# Mutating a minibinder against a Bacteroidota sorting domain

The target is a secretion system C-terminal sorting domain-containing protein from Bacteroidota, possibly just one domain of it.

Target sequence: MKKNYLLIIVLLTSTLSFGQLSNSEPRNGYNQIDGFAVYPNPITNGSFRISFTQGTTKELKVYDMLGKLVLAKNVRRNVLIKVDKLNPGIYILRVEEDGKKATRKLVIE

Starting binder sequence: DEPSFEELFKGDDMSTKDFYIIMEVLAEAIKGKLDPKQLRKNVKIVKKQFKKAIKKEKNKEEKKKFKAVFKQFLEEFDEYEKEQ

Here is the predicted structure of the unmutated complex.
Amino acid sequence: MKKNYLLIIVLLTSTLSFGQLSNSEPRNGYNQIDGFAVYPNPITNGSFRISFTQGTTKELKVYDMLGKLVLAKNVRRNVLIKVDKLNPGIYILRVEEDGKKATRKLVIE
Amino acid sequence: DEPSFEELFKGDDMSTKDFYIIMEVLAEAIKGKLDPKQLRKNVKIVKKQFKKAIKKEKNKEEKKKFKAVFKQFLEEFDEYEKEQ
């Protein structure tokens, strides 16, 4: 049984890009969208909050691990996003505003 | 509506950091033993986009790291497929 190969990739990626003190998701993505934050992550209660400094419209998209779009929404400021219809697992969150983009790994428990 | 990693790379350059996040998600899908036929489709898309992303990385040191991480990912994916 092959062991820890994929874990090694994850560790290398974390070391190269996100630093050891990753306390905030905005710092991990070279936050190009001012004030962008998601919490909680992992998501334990079927919803998460997304926040921004600016009240401009952002396009929010959530994809599953195979790249299937499972949620799309336009948001302007702090909003609660319900994901109770999504199965537990790992997802990709993308946010776009005027060509600026931010990406996060989203974990639903 | 349509499932596609192509949409993740649509119309724009993905930053190196965003690309690492996508690779991490693919690695988790492999760890979870998701369908290798569907994973290979997405790995092909990622390979195509890697060539674009590496050309845009201007920092020589980051470029080397990016190449090394992607090469390692491909080797691990090839081993995963052999075990199926």
């Amino acid at each position: 049984m092959k062991k820890n190969y994929l874990l090694i990739i994850v560790l290398l990626t974390s070391t190269l890009s996100f630093g050891q003190l990753s306390n905030s998701e905005p710092r991990n993505g070279y936050n190009q969208i001012d004030g962008f934050a998601v919490y909680p992550n992992p998501i334990t209660n079927g919803s998460f909050r997304i926040s921004f400094t600016q009240g401009t419209t952002k396009e929010l998209k959530v994809y599953d691990m195979l790249g299937k779009l499972v949620l799309a929404k336009n948001v302007r400021r702090n909003v609660l996003i319900k994901v109770d219809k999504l199965n537990p697992g790992i997802y990709i969150l993308r946010v776009e505003e005027d060509g600026k983009k931010a990406t996060r790994k989203l974990v639903i428990e | 509506d349509e499932p596609s990693f192509e949409e993740l790379f649509k119309g724009d350059d993905m930053s190196t950091k965003d690309f690492y996040i996508i690779m991490e998600v693919l690695a988790e899908a492999i760890k979870g033993k998701l369908d290798p036929k569907q994973l290979r489709k997405n790995v092909k898309i990622v390979k195509k986009q890697f060539k674009k992303a590496i050309k845009k990385e201007k920092n020589k040191e980051e470029k080397k790291k990016f190449k090394a991480v992607f090469k390692q990912f491909l080797e691990e994916f090839d081993e995963y497929e052999k075990e199926q």

Every structure and outcome here is computed, and none has been confirmed by experiment.

1. Binder E24, in helix 2, touches target V10 and forms a salt bridge with target K105, while K65 in helix 4 lies against target L16. What do E24->V and K65->W do to the starting design, the first parent? Prediction: The design is predicted to bind worse and is dropped. V24 only grazes target S14, W65 only grazes target L21, and the binder shifts. Losing the salt bridge may contribute, though the mutations are not tested separately.

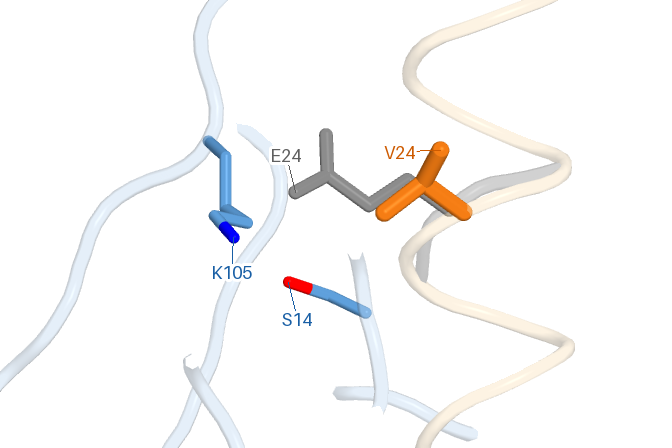
E24->V with target S14 and K105; close-ups show old side chains in gray, new ones in orange and target residues in blue. The close-ups each come from a single predicted structure, whose polar contacts are dashed; the text goes by what most predictions agree on, which may be fewer bonds.

2. Binder Q38 in helix 3 rests on target L66, and V69 in helix 4 brushes target T13. How do Q38->V and V69->K fare? Prediction: The design scores above the parent and replaces it. V38 still meets target L66, K69 has no lasting contact, and a shift brings binder I21 against target R104. Nonpolar valine plausibly suits the leucine better than glutamine does, but either mutation could be responsible.

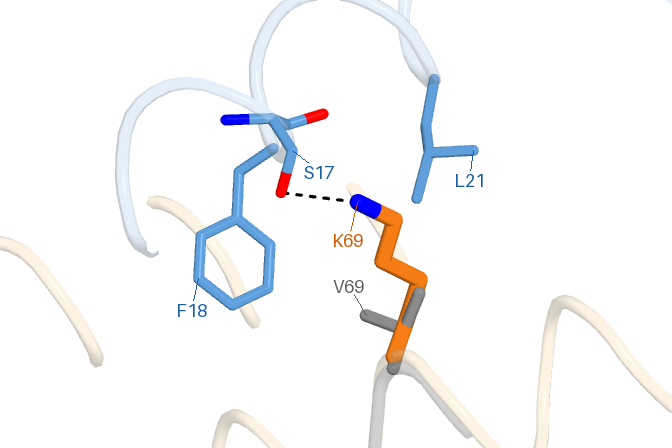
V69->K with target S17, F18 and L21.

3. In the binder's loops, S4 skims target L66 and G67, and D13 skims target Y30; Q72 in helix 4 has no regular partner. What follows from S4->N, D13->K and Q72->E? Prediction: The calculation strongly disfavors them, so the parent stays. N4 makes a backbone hydrogen bond with target L66, while K13 and E72 hold no contact. The binder moves and its V25 leaves target I90 and K105, perhaps costing more than the new bond returns.

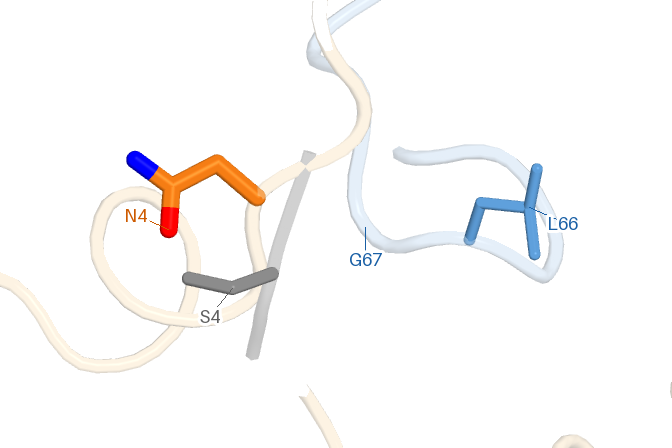
S4->N with target L66 and G67.

4. Binder loop residue G11 makes no consistent contact, and nearby M14 lightly touches target Y30 and R94. What is the effect of G11->D with M14->N? Prediction: Predicted binding is improved, and this design becomes the parent. N14 hydrogen-bonds to target R94, and D11 forms a salt bridge with target K101, as binder D13 now does too. These polar pairings with basic strand residues probably outweigh D11's closeness to the like-charged target E96.

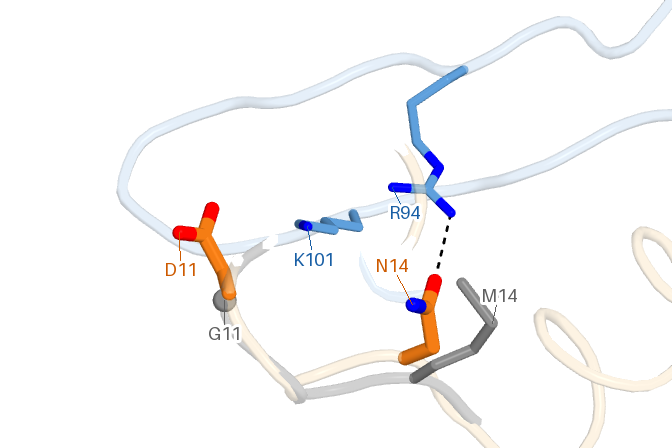
M14->N and G11->D with target R94 and K101.

5. Binder S4 still skims target L66 and G67, and loop residue L34 sits against target M65 and L66. How does S4->N with L34->A compare? Prediction: By the model, this design is much less likely to bind, and it is discarded. N4 again bonds to the backbone of target L66, which A34 scarcely reaches. Binder F5 leaves target I92, and binder D13 leaves target K101. Alanine may be too small to cover the hydrophobic loop, although S4->N is also suspect.

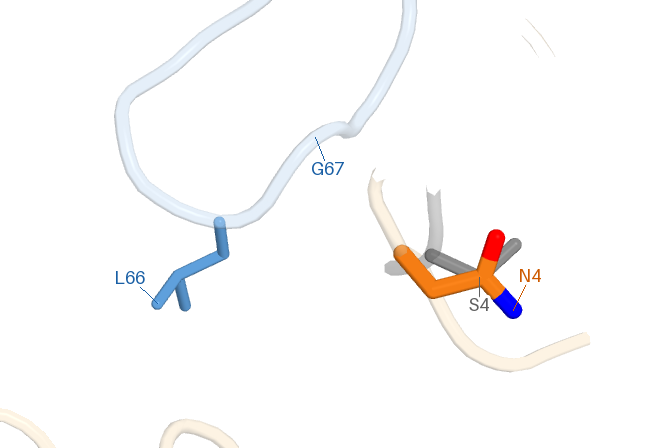
S4->N with target L66 and G67.

6. Binder I21 in helix 2 lies across target T103, R104 and K105, while S4 remains at the edge of target L66 and G67. What happens with S4->N and I21->T? Prediction: The design scores far below the parent, which is kept. The model cannot place the binder reliably, so no new contacts can be read. Smaller, more polar threonine may cover that strand poorly, but its effect cannot be separated from that of S4->N.

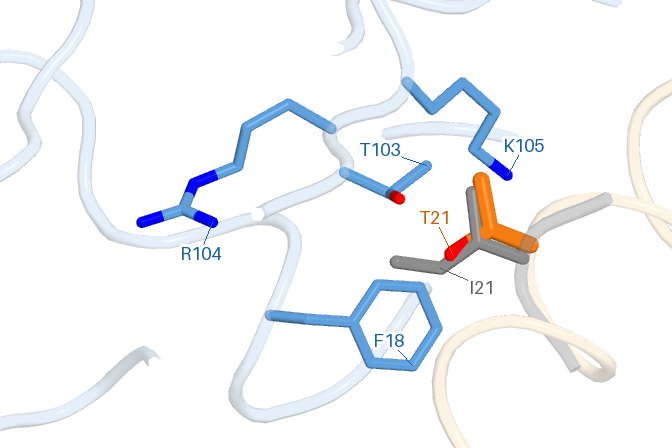
I21->T with target F18, T103, R104 and K105.

7. Binder N14 hydrogen-bonds to target R94, loop residue D35 grazes target L66, and V38 rests on that same leucine. What comes of N14->G, D35->N and V38->Q? Prediction: Predicted binding is reduced, and the parent stands. N35 and Q38 touch target L66 much as their predecessors do, but G14 loses its partner and binder D13 loses its salt bridge to target K101. A more flexible loop without its anchor is one plausible cause.

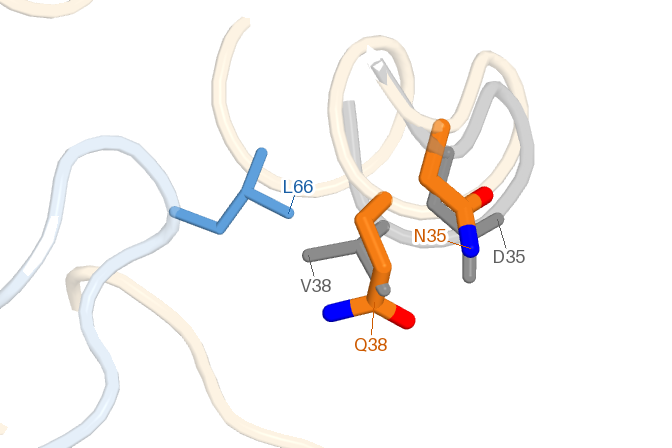
V38->Q and D35->N with target L66.

8. Binder F5 in helix 1 covers target M65, L66, G67 and I92. In helix 2, I21 meets target T103 to K105, and V25 meets target M65, I90, I92 and K105. How does the model treat F5->N, I21->L and V25->Y? Prediction: Binding is predicted to be far worse, with no dependable placement, so none is kept. Asparagine removes a large nonpolar surface and tyrosine may crowd the space valine fills; the share of each mutation is unknown.

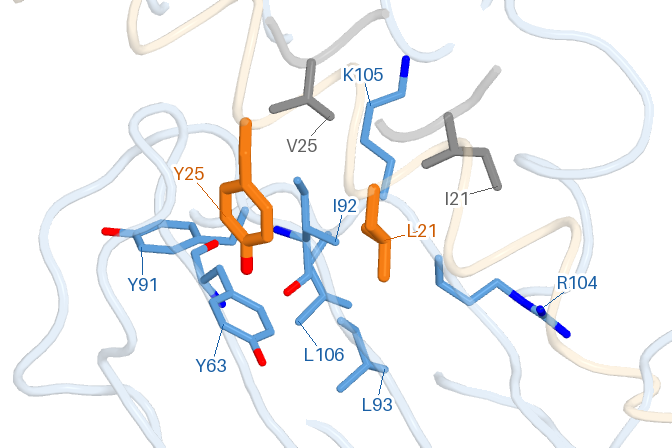
V25->Y and I21->L with target Y63, I92, R104 and K105.

9. Binder E7 in helix 1 forms a salt bridge with target K61 and both touches and hydrogen-bonds to target Y63; E75 in helix 4 has no steady partner. What do E7->P and E75->K yield? Prediction: The pair is heavily disfavored by the calculation and is set aside. The binder's position becomes uncertain. Proline cannot make glutamate's polar contacts and may distort the helix, making it the likelier cause.

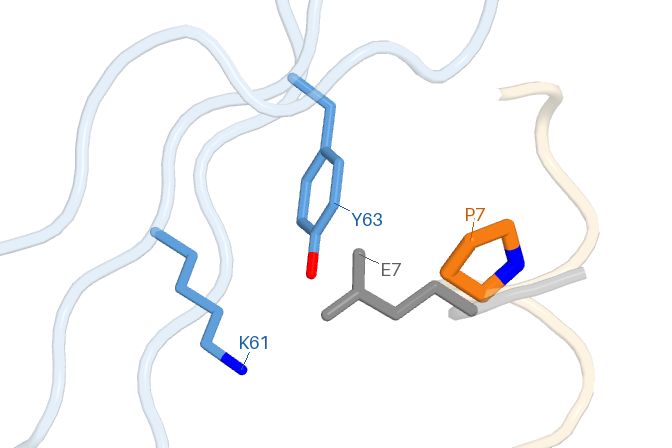
E7->P with target K61 and Y63.

10. Binder I21 spans target T103 to K105, whereas loop residue K33 makes no lasting contact. What is expected of I21->T with K33->G? Prediction: The design falls far below the parent and is dropped, with no trustworthy arrangement of the complex. Both designs containing T21 behave this way, which points toward a need for nonpolar bulk here without isolating it.

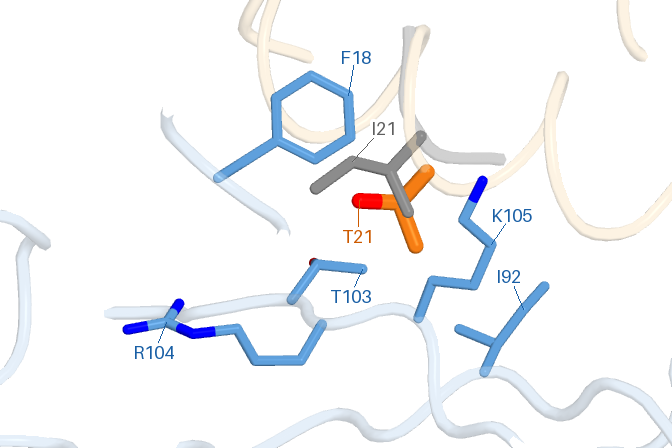
I21->T with target I92, T103, R104 and K105.

11. Binder loop residue P3 lies against target L66 and K68, and E7 engages target K61 and Y63. Where do P3->L and E7->R leave the design? Prediction: It is much less likely to bind, by the model, and the parent remains. L3 keeps only target K68, R7 merely brushes target Y63 and G67 to L69, and binder I22 leaves target I92. Like proline, arginine forfeits the salt bridge, and it may also repel target K61.

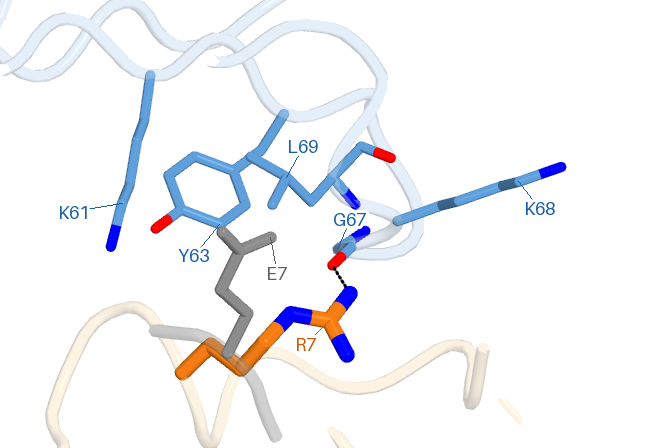
E7->R with target K61, Y63, G67, K68 and L69.

12. Binder L8 in helix 1 sits on target Y63 and I92, with a backbone hydrogen bond to target R94. In helix 2, D18 hydrogen-bonds to target T103 and E28 touches target I90. What results from L8->N, D18->Y and E28->F? Prediction: Predicted binding is greatly reduced, and all are discarded. No reliable complex emerges. Placing a polar group on a hydrophobic patch could explain this, as could the bulk of the new rings.

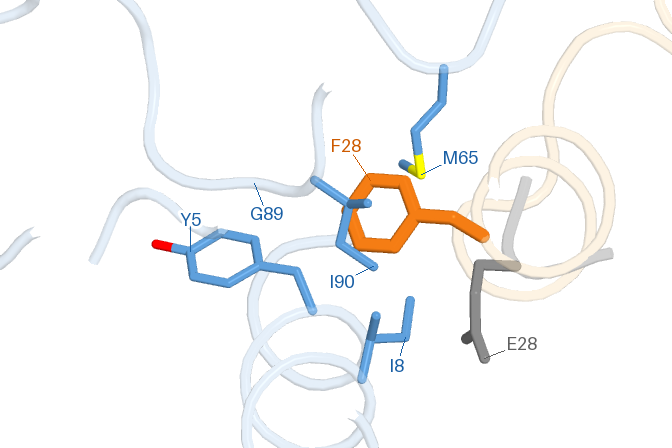
E28->F with target M65, G89 and I90.

13. In binder helix 2, I22 contacts target I92, and V25 nestles among target M65, I90, I92 and K105. How do I22->W and V25->Q perform? Prediction: The design is predicted to bind far worse and is not kept. The model finds no convincing fit. Tryptophan may be too large, and glutamine, like tyrosine earlier, brings extra length and a polar group to a site that seems to suit compact valine.

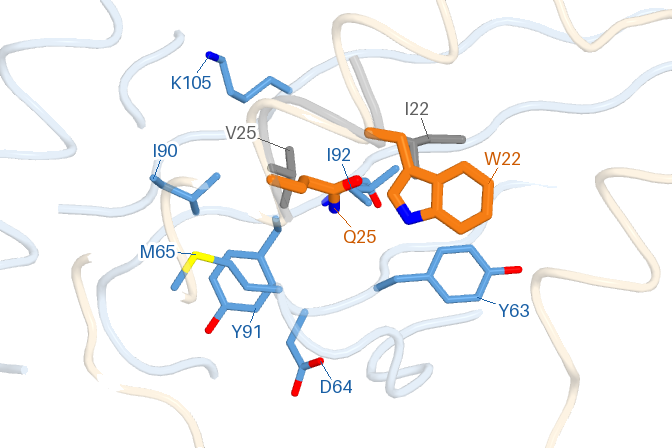
V25->Q and I22->W with target Y63, M65, I90, I92 and K105.

14. Binder Y20 and G32 in helix 2 and N59 in a loop all lack steady target contacts. What do Y20->M, G32->E and N59->D change? Prediction: The calculation favors this design, which becomes the parent. M20 and D59 hold no contact, E32 just grazes target M65, and binder D18 gains a hydrogen bond to the backbone of target T103. The mutated residues' own contacts do not explain the gain.

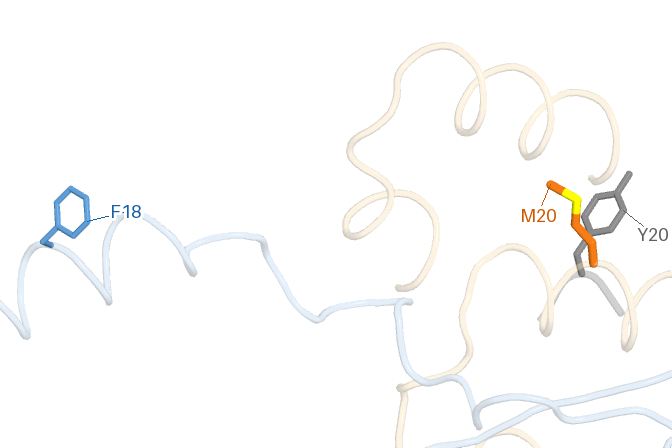
Y20->M with target F18.

15. Binder S4 skims target L66 and G67, while L8 covers target Y63 and I92 and bonds through its backbone to target R94. What is the outcome of S4->A with L8->D? Prediction: The design scores far below the parent and is dropped. The binder cannot be positioned with confidence. Aspartate, like asparagine before it, probably suits this nonpolar patch poorly, though neither is tested alone.

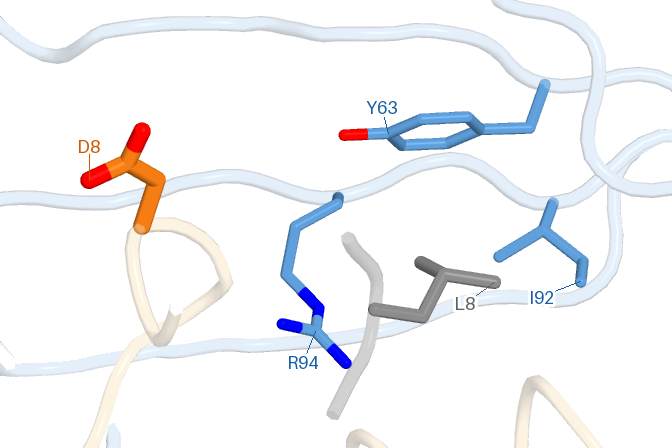
L8->D with target Y63, I92 and R94.

16. In the binder loop, D13 forms a salt bridge with target K101, and S15 touches target G29. How do D13->N and S15->T compare with the parent? Prediction: Predicted binding is essentially unchanged, so the parent is retained. T15 still touches target G29, and N13 hydrogen-bonds to target K101 and the backbone of target G99. These bonds may offset the loss of the salt bridges from binder positions 11 and 13 and of binder D18's bond to the target backbone.

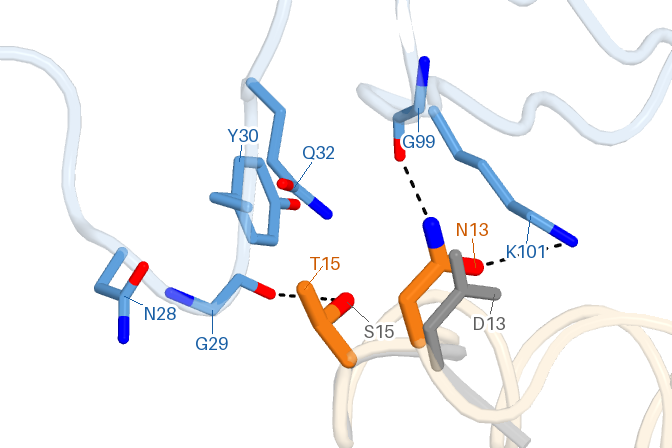
D13->N and S15->T with target G29, G99 and K101.

The best overall is design 14, which has a confidently modelled interface and is predicted to bind far better than the start. It carries G11->D, M14->N, Y20->M, G32->E, Q38->V, N59->D and V69->K.

Final binder sequence: DEPSFEELFKDDDNSTKDFMIIMEVLAEAIKEKLDPKVLRKNVKIVKKQFKKAIKKEKDKEEKKKFKAKFKQFLEEFDEYEKEQ

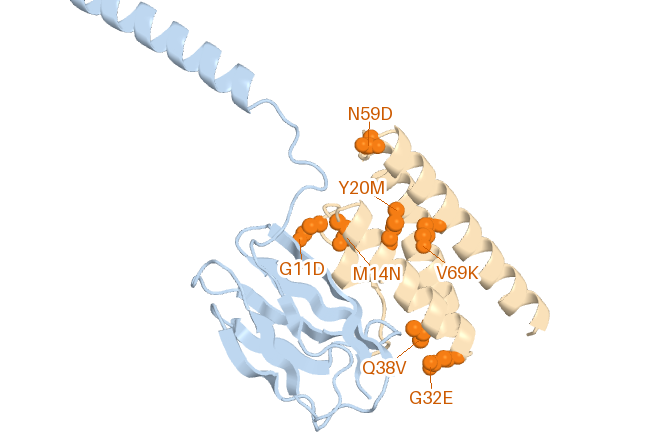
The final complex, with the target in pale blue, the binder in pale orange and side chains that differ from the start as orange spheres.

Since every design combines mutations, the preferences at individual positions are inferences. The predictions favor nonpolar cover for target Y63, M65, L66, I90 and I92: an aromatic ring at binder position 5, leucines at 8 and 34, and branched aliphatic side chains at 22, 25 and 38. Binder I21 extends that cover along target T103 to K105.

Around this core, the predictions favor acidic or hydrogen-bonding side chains. Binder E7 pairs with target K61, E24 with target K105, D11 and D13 with target K101, N14 with target R94, and D18 with target T103. Binder position 13 appears to accept asparagine too. The calculation disfavors designs that make the core more polar, shrink L34, put large rings at 22 or 25, remove the acid at 7 or 24, or replace S4, so these are the binder changes to avoid.